The target is the bacterial sensor histidine kinase RcsC.

Target sequence: MRLRVVVVDDDELIRSLTSSALESRGYEVIACSEPLFCPVYLDRKCPCPQNQLCCDVIITDINMPNMTGLEFIENQRKNGCKVPYMAIMSGSWTDAELEQAKSLGCHVFRKPLSIDVFDEWLDECEKSIDPNRKLSDFPYKNQQD

Starting antibody Fv, numbered sequentially along each chain: VH: EVQLVESGGGLVQPGGSLRLSCAASGFTDDNAPLHWVRQAPGKGLEWVGLILSDLGITIYDPKFQDRATISADNSKNTAYLQMNSLRAEDTAVYYCARIDGGGFAYWGQGTLVTVSS VL: DIQMTQSPSSLSASVGDRVTITCRASRDVGGYVNWYQQKPGKAPKVLIYYTSTLEEGVPSRFSGSGSGTDYTLTISSLQPEDFATYYCLQFAKAPLTFGQGTKVEIK

In silico complex, binder last:
Amino acid sequence: MRLRVVVVDDDELIRSLTSSALESRGYEVIACSEPLFCPVYLDRKCPCPQNQLCCDVIITDINMPNMTGLEFIENQRKNGCKVPYMAIMSGSWTDAELEQAKSLGCHVFRKPLSIDVFDEWLDECEKSIDPNRKLSDFPYKNQQD
Amino acid sequence: EVQLVESGGGLVQPGGSLRLSCAASGFTDDNAPLHWVRQAPGKGLEWVGLILSDLGITIYDPKFQDRATISADNSKNTAYLQMNSLRAEDTAVYYCARIDGGGFAYWGQGTLVTVSS
Amino acid sequence: DIQMTQSPSSLSASVGDRVTITCRASRDVGGYVNWYQQKPGKAPKVLIYYTSTLEEGVPSRFSGSGSGTDYTLTISSLQPEDFATYYCLQFAKAPLTFGQGTKVEIK
């Protein structure tokens, strides 16, 4: 199944490697270096047309300048984002961070990322996502109806 | 109708301070980021920074971080740019702007700040 | 900080000419590049966002392309109203940075 995944990570190498792994699964990847200029967040509102999701999965690093991955996901939820799967990656997790991620319904990954763990989670996402769902033309503003 | 209006420009002595205002009206989302962009006479565009007032987040180009403060008053739908320790090179038209769909779709008319030598 | 190096700095062309303006980013900006037109005494106007998406109401003679570090604005058939200065902008990472501008003069 072809998923659309948004990847947010300020580390260019990690962002590229994560994107390549997702692309090798046949996924459409939208890569961003930080949340504020990520298309799913940029206008501070859900950009998705009614009943058409902007993406299936958001995967974000936790430590980024200006806004953490936890802050990013929290604001996505507050702004009515309907993306079904969200995950946060960190090299280290405090108990407070794990509590917050759990309360937001996020999957957590520990860096360095094990490809087997990553693939197992993506397989679970594919099982629960409707293969006939419609995705918006996001991030392309002028292509929407 | 959607509108951004800058004000507060004028003549300032070197070393002085100035506060610019950007009043927003007609926007349906009150929490979208507001950006400041400037342009020296005959020169190119330069991004100064932004504010997300509901989250208390401000981001500056490092060139301005020591002497610029962006703030907002959401009850007035107004953002502010406070500039301190002004120099001749700060002479510019200052715009406020908002992004829509990944680009600065909304701009004010600009307000001129002149720092006399 | 990501530098955007725009070229040429100015050009003169005849009505009907094809005009090409380039921007080079100092690092990969992932297609997060906009193009703006500015006429004297006016605020900038967005033409193209995210490399190639034309803003509504912008004439189809304008187009954008590129990837990675290299981006291009093309005017397929220059019109008299296209006399202006053009800027690229990267919005991949703060601080947002503009190119130096390209002044287009009609012969």
């Amino acid at each position: 199944m072809r998923l659309r995944v948004v990847v947010v990570d300020d580390d260019e190498l990690i962002r590229s490697l994560t994107s390549s792994a997702l692309e090798s699964r046949g996924y459409e990847v939208i890569a961003c270096s930080e949340p504020l200029f990520c298309p799913v967040y940029l206008d501070r509102k859900c950009p998705c047309p009614q009943n058409q999701l902007c993406c299936d999965v958001i995967i974000t690093d936790i430590n980024m300048p200006n806004m953490t991955g936890l802050e990013f996901i929290e604001n996505q939820r507050k702004n009515g984002c309907k993306v079904p799967y969200m995950a946060i990656m960190s090299g280290s997790w405090t108990d407070a961070e794990l509590e917050q991620a759990k309360s937001l319904g996020c999957h957590v990954f520990r860096k360095p990322l094990s490809i087997d763990v990553f693939d197992e989670w993506l397989d679970e996402c594919e099982k629960s996502i409707d293969p006939n769902r419609k995705l918006s033309d996001f991030p392309y503003k002028n292509q929407q109806d | 109708e959607v509108q951004l209006v800058e004000s507060g420009g004028g003549l300032v002595q070197p070393g002085g301070s100035l506060r610019l205002s950007c009043a927003a009206s007609g926007f349906t989302d009150d929490n979208a980021p507001l950006h400041w962009v400037r342009q020296a006479p005959g020169k190119g565009l330069e991004w100064v920074g932004l504010i997300l007032s509901d989250l208390g987040i401000t981001i500056y180009d490092p060139k301005f971080q020591d002497r610029a403060t962006i703030s907002a008053d959401n009850s007035k739908n107004t953002a502010y740019l406070q500039m301190n320790s002004l120099r001749a090179e700060d002479t510019a038209v200052y715009y406020c702007a908002r992004i829509d769909g990944g680009g600065f779709a909304y701009w004010g008319q600009g307000t001129l700040v002149t720092v006399s030598s | 900080d990501i530098q955007m190096t725009q070229s040429p700095s100015s050009l003169s062309a005849s009505v009907g000419d094809r005009v090409t303006i380039t921007c080079r980013a100092s690092r990969d900006v992932g297609g997060y590049v906009n193009w703006y037109q500015q006429k004297p005494g006016k605020a900038p106007k967005v033409l193209i966002y995210y490399t190639s998406t034309l803003e509504e109401g912008v004439p189809s003679r304008f187009s954008g392309s590129g990837s990675g570090t290299d981006y291009t604005l093309t005017i397929s058939s220059l019109q008299p109203e296209d006399f202006a200065t053009y800027y690229c902008l990267q919005f991949a990472k703060a601080p947002l940075t503009f190119g130096q501008g390209t002044k287009v003069e009609i012969k």

All structures here are predicted, and the binding outcomes are computed from them rather than measured.

## Step 1: VH 101, VL 28 and 32

Given proline in place of VH Gly101, glutamate in place of VL Asp28 and phenylalanine in place of VL Tyr32, the variant is expected to bind far more weakly than the starting design.

Proline, which has no backbone NH, trades the glycine's hydrogen bond to target Asp43 for packing against Pro39. Phenylalanine loses the tyrosine's bond to the target Ala31 backbone, while VL 28 stays out of contact. The salt bridge from VH Asp54 to target Arg44 also disappears. These polar losses may add up, and the starting design remains the incumbent.

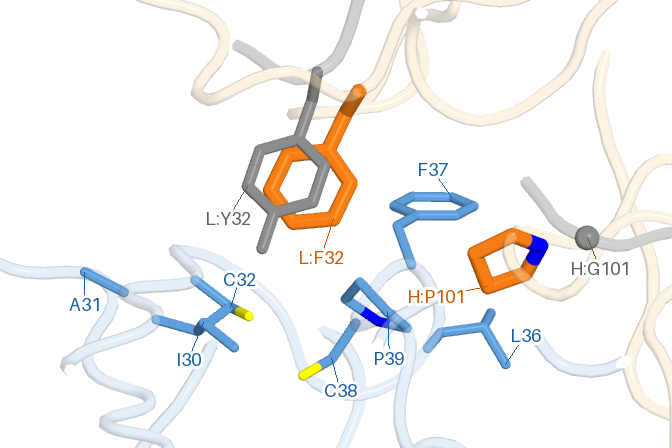
VL Tyr32 to phenylalanine and VH Gly101 to proline near target Ala31, Cys32 and Pro39, with old side chains gray, new ones orange and target residues blue. Only one of the repeated predictions is pictured each time, with dashes for its possible hydrogen bonds; the text counts only contacts that most of the models share.

## Step 2: VL 30

With leucine in place of VL Gly30, predicted affinity improves. Glycine makes no lasting contact, whereas leucine lies against target Arg15, Ala31 and Cys32, probably burying surface that was left uncovered. This lone substitution earns the credit and enters the incumbent.

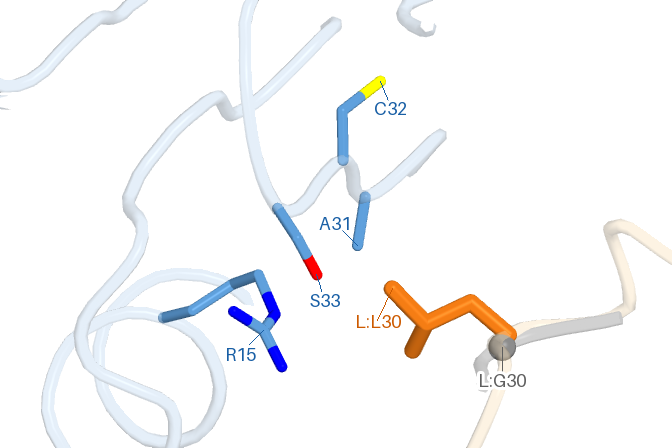
VL Gly30 to leucine, beside target Arg15, Ala31 and Cys32.

## Step 3: VH 99 and 100, VL 92

With phenylalanine in place of VH Ile99, lysine in place of VH Asp100 and aspartate in place of VL Ala92, the binder is predicted to bind more avidly.

Phenylalanine keeps the contact with target Leu42 and adds Phe37, which VH His35 now meets and VL Ala94 leaves. Lysine removes a negative charge beside target Asp43, and the new aspartate hydrogen-bonds to target Ser33. Any of these could help, and all three carry forward.

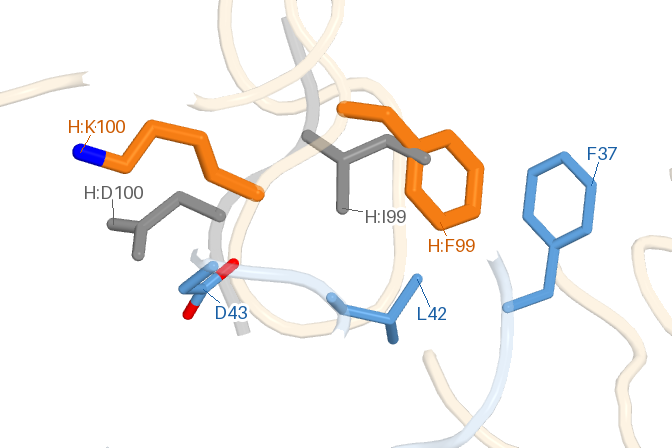
VH Ile99 to phenylalanine and Asp100 to lysine, with target Phe37, Leu42 and Asp43.

## Step 4: VH 52 and 102, VL 53

Modelling glycine in place of VH Leu52, alanine in place of VH Gly102 and aspartate in place of VL Thr53 suggests essentially unchanged binding.

The leucine's packing against target Arg44 goes, as do the hydrogen bonds from VL Thr53 to the target Tyr140 backbone and from VH Gly101 to target Asp43. Alanine only grazes the target. New contacts from VH Leu55 and Ile57 to target Met67 may compensate. The incumbent stays.

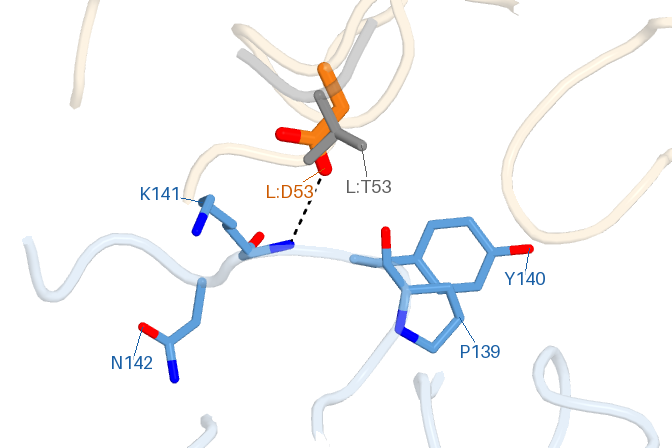
VL Thr53 to aspartate, near target Tyr140 and Lys141.

## Step 5: VH 32 and 55, VL 92 and 93

In this model, tryptophan in place of VH Ala32, threonine in place of both VH Leu55 and VL Asp92, and tyrosine in place of VL Lys93 appear to weaken binding.

Tyrosine gains a hydrogen bond to target Arg15, but tryptophan finds no steady partner. VH Thr55 gives up packing against target Arg44 and Asn75, VL Thr92 holds target Ser33 through its backbone instead, and VL Leu30 slips off target Ala31. No single cause is isolated, and nothing is kept.

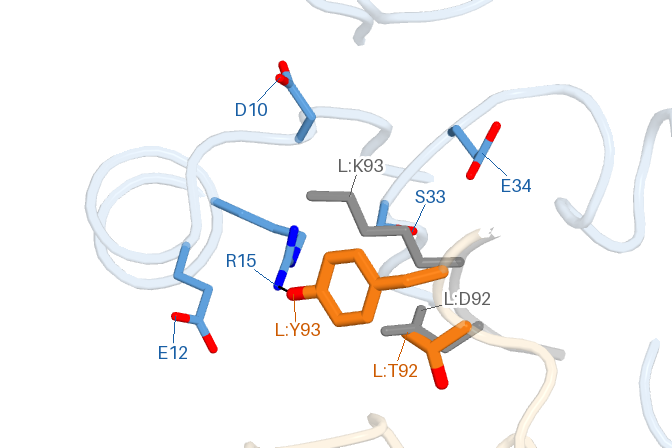
VL Lys93 to tyrosine and Asp92 to threonine, with target Arg15, Ser33 and Glu34.

## Step 6: VH 29, VL 49 and 94

Swapped into the incumbent, glutamate in place of VH Asp29, asparagine in place of VL Tyr49 and serine in place of VL Ala94 hardly alter predicted binding.

Serine adds a hydrogen bond to target Glu34, perhaps offsetting the backbone bond that VH 29 loses to target Lys45. VL 49, in the framework, makes no steady contact either way. The incumbent stands.

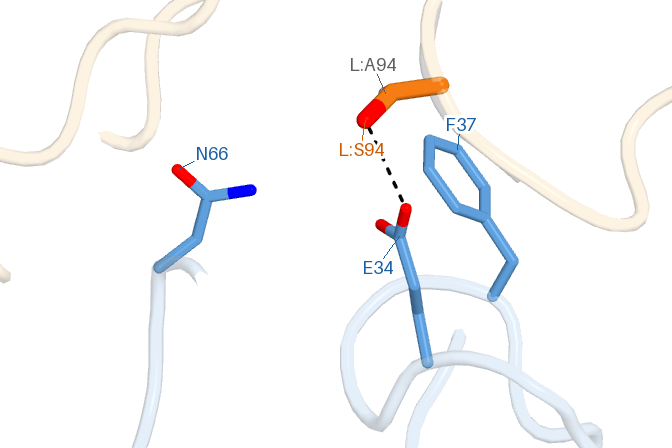
VL Ala94 to serine, near target Glu34 and Phe37.

## Step 7: VH 55

Given lysine in place of VH Leu55, the variant is expected to bind about as well as the incumbent. Leucine rests against target Arg44 and Asn75. Lysine hydrogen-bonds to that asparagine but brings positive charge near the arginine, and the effects plausibly cancel. Leucine stays.

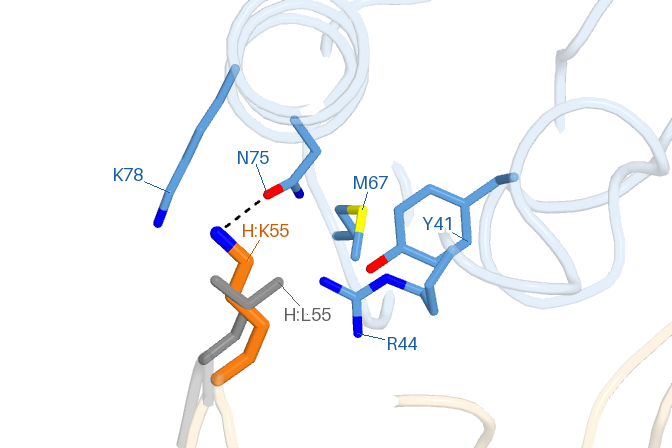
VH Leu55 to lysine, near target Arg44 and Asn75.

## Step 8: VH 33, 54 and 102, VL 30

With glutamine in place of both VH Pro33 and VH Asp54, isoleucine in place of VH Gly102 and phenylalanine in place of VL Leu30, predicted affinity is compromised.

The binder shifts on the target. VH Gln33 bonds to the target Leu36 backbone and VH Ile102 meets target Pro39, but target Arg44 loses its salt bridge and its packing with VH Leu52 and Leu55. Phenylalanine leaves target Ala31 and Cys32 for Glu12. The losses seem to dominate, and the variant is dropped.

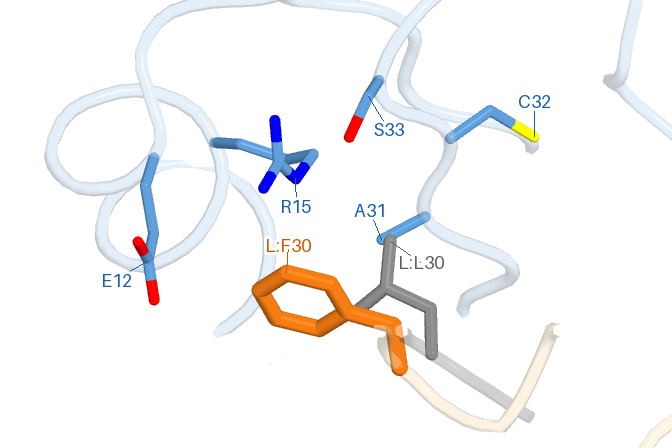
VL Leu30 to phenylalanine, with target Glu12, Arg15, Ala31 and Cys32.

## Step 9: VH 29, 50 and 54

With serine in place of VH Asp29, glutamate in place of VH Leu50 and lysine in place of VH Asp54, the binder is predicted to bind less avidly.

Again the binder moves, losing the salt bridge and packing around target Arg44, along with the bond to target Lys45. Glutamate also puts a charge near hydrophobic target Leu36 and Phe37, probably a poor match. The incumbent remains.

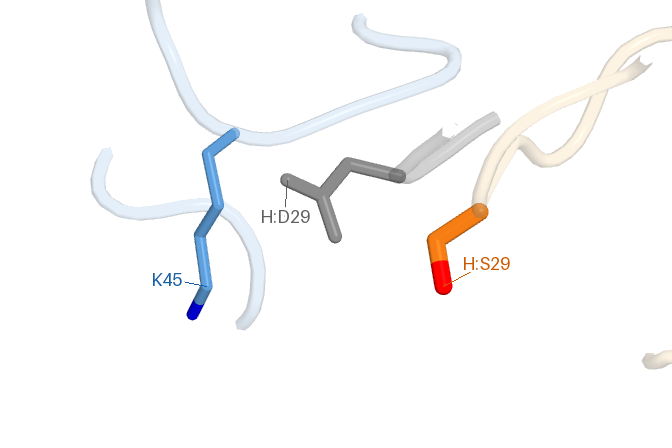
VH Asp29 to serine, beside target Lys45.

## Step 10: VL 50

Modelling valine in place of VL Tyr50 suggests little change in binding. The ring lies against target Pro39 and Pro139, whereas valine merely brushes target Tyr140. The contacts do not explain why this loss is tolerated. Tyrosine is retained.

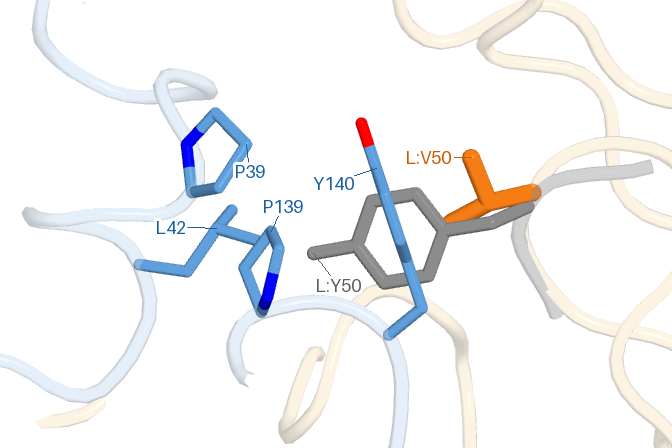
VL Tyr50 to valine, with target Pro39, Pro139 and Tyr140.

## Step 11: VH 30, 31 and 57, VL 53

In this model, arginine in place of both VH Asp30 and VH Ile57, aspartate in place of VH Asn31 and serine in place of VL Thr53 appear to strengthen binding.

Where isoleucine hardly reaches the target, the longer VH Arg57 forms a salt bridge with target Glu71 and a hydrogen bond to the Asn66 backbone. VH Lys100 also gains target Asn142 and a salt bridge to Asp145. These are the likeliest contributors, since VH Arg30 has no steady partner and the other two substitutions shed hydrogen bonds. All four enter the incumbent.

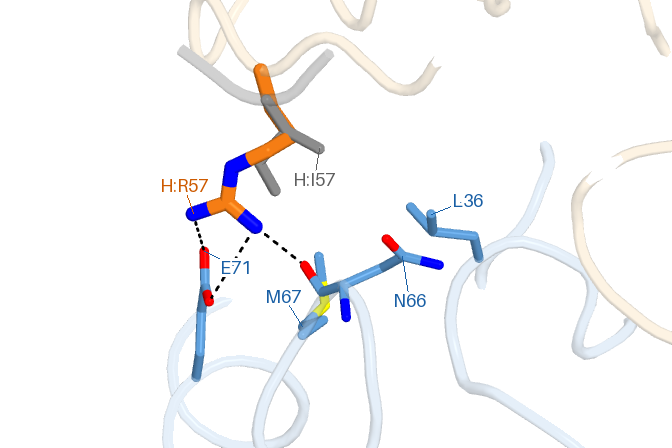
VH Ile57 to arginine, near target Asn66 and Glu71.

## Step 12: VH 27, VL 28, 32 and 50

Swapped into the incumbent, arginine in place of VH Phe27, leucine in place of both VL Asp28 and VL Tyr50, and lysine in place of VL Tyr32 impair predicted binding.

VH Arg27 and VL Leu28 make little or no contact. VL Lys32 preserves the bond to target Ala31, but both rings covering target Pro39 are gone, and VH Lys100 loses its partners. Since valine is tolerated at VL 50, the VL 32 ring may matter more. Nothing carries forward.

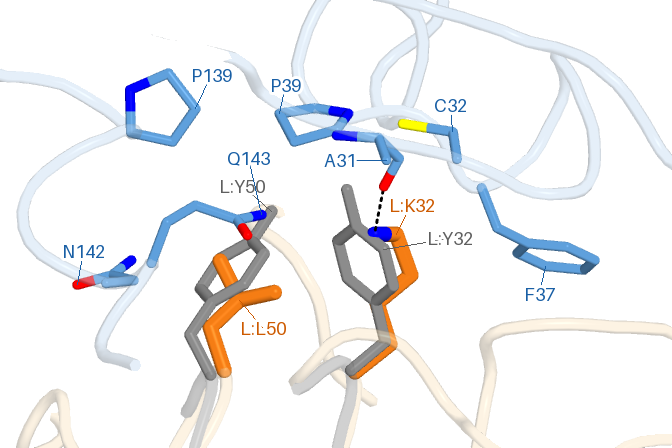
VL Tyr32 to lysine and Tyr50 to leucine, with target Ala31, Pro39 and Pro139.

## Step 13: VL 28, 32 and 96

Given arginine in place of VL Asp28, methionine in place of VL Tyr32 and isoleucine in place of VL Leu96, binding is expected to fall short of the incumbent's.

Arginine turns a like-charge pairing with target Glu12 into a salt bridge, and isoleucine still meets target Phe37. Methionine, however, keeps only target Cys32, losing Ala31 and Pro39, which again points to the tyrosine. The incumbent holds.

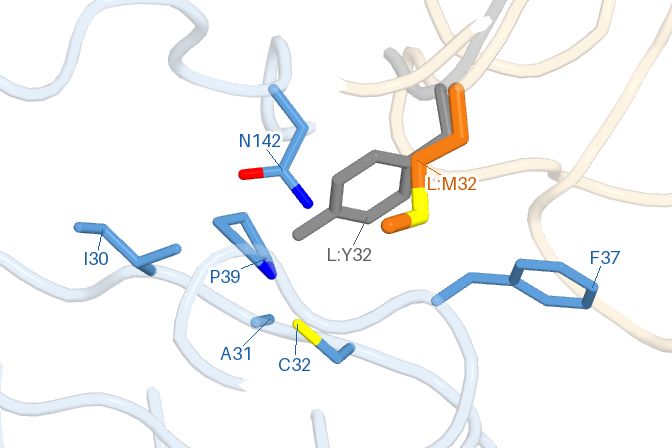
VL Tyr32 to methionine, near target Ala31, Cys32 and Pro39.

## Step 14: VH 31 and 54, VL 92

With glycine in place of VH Asp31, leucine in place of VH Asp54 and serine in place of VL Asp92, predicted affinity declines.

Serine maintains the hydrogen bond to target Ser33, and VH 31 remains marginal. Leucine cannot form the salt bridge to target Arg44, a likely cost, though VH Gly101 also loses its bond to target Asp43. The variant is set aside.

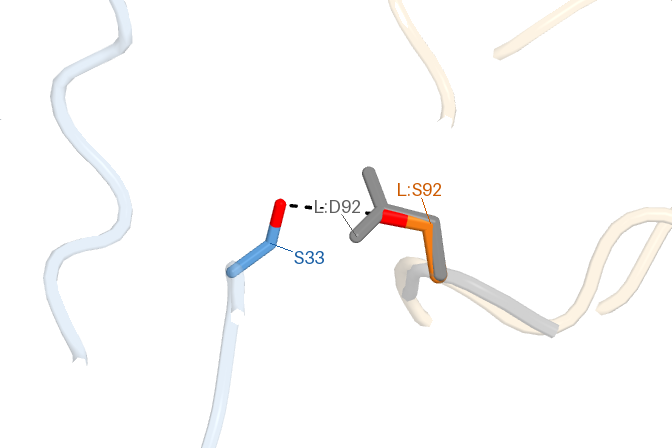
VL Asp92 to serine, beside target Ser33.

## What the predictions favor

The best design is the incumbent from step 11, which also carries the substitutions of steps 2 and 3. It is predicted to bind far better than the start, with a confidently modelled interface.

Final sequence: VH: EVQLVESGGGLVQPGGSLRLSCAASGFTDRDAPLHWVRQAPGKGLEWVGLILSDLGRTIYDPKFQDRATISADNSKNTAYLQMNSLRAEDTAVYYCARFKGGGFAYWGQGTLVTVSS VL: DIQMTQSPSSLSASVGDRVTITCRASRDVLGYVNWYQQKPGKAPKVLIYYTSSLEEGVPSRFSGSGSGTDYTLTISSLQPEDFATYYCLQFDKAPLTFGQGTKVEIK

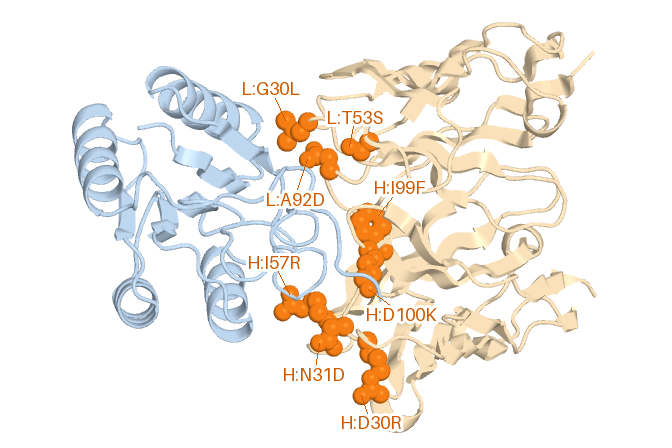
The final complex, with the target pale blue, the binder pale orange and side chains that differ from the start as orange spheres.

The predictions favor aromatic and hydrophobic packing around target Phe37 and Leu42, supplied by VH Phe99 and His35 and VL Phe91 and Leu96. Against target Ala31 and Cys32, they favor leucine at VL 30, the only gain isolated by a single substitution, and tyrosine at VL 32, which offers both a ring and a hydrogen bond.

Around that packing, they favor complementary charges: aspartate at VH 54 for target Arg44, arginine at VH 57 for target Glu71 and lysine at VH 100 for target Asp145. VH 55 and VL 50 allow some variation.

They argue against replacing VH Asp54 or VL Tyr32, since every such variant has weaker predicted binding, although each carries other substitutions too. More tentatively, they disfavor proline at VH 101 and an acidic side chain at VH 50.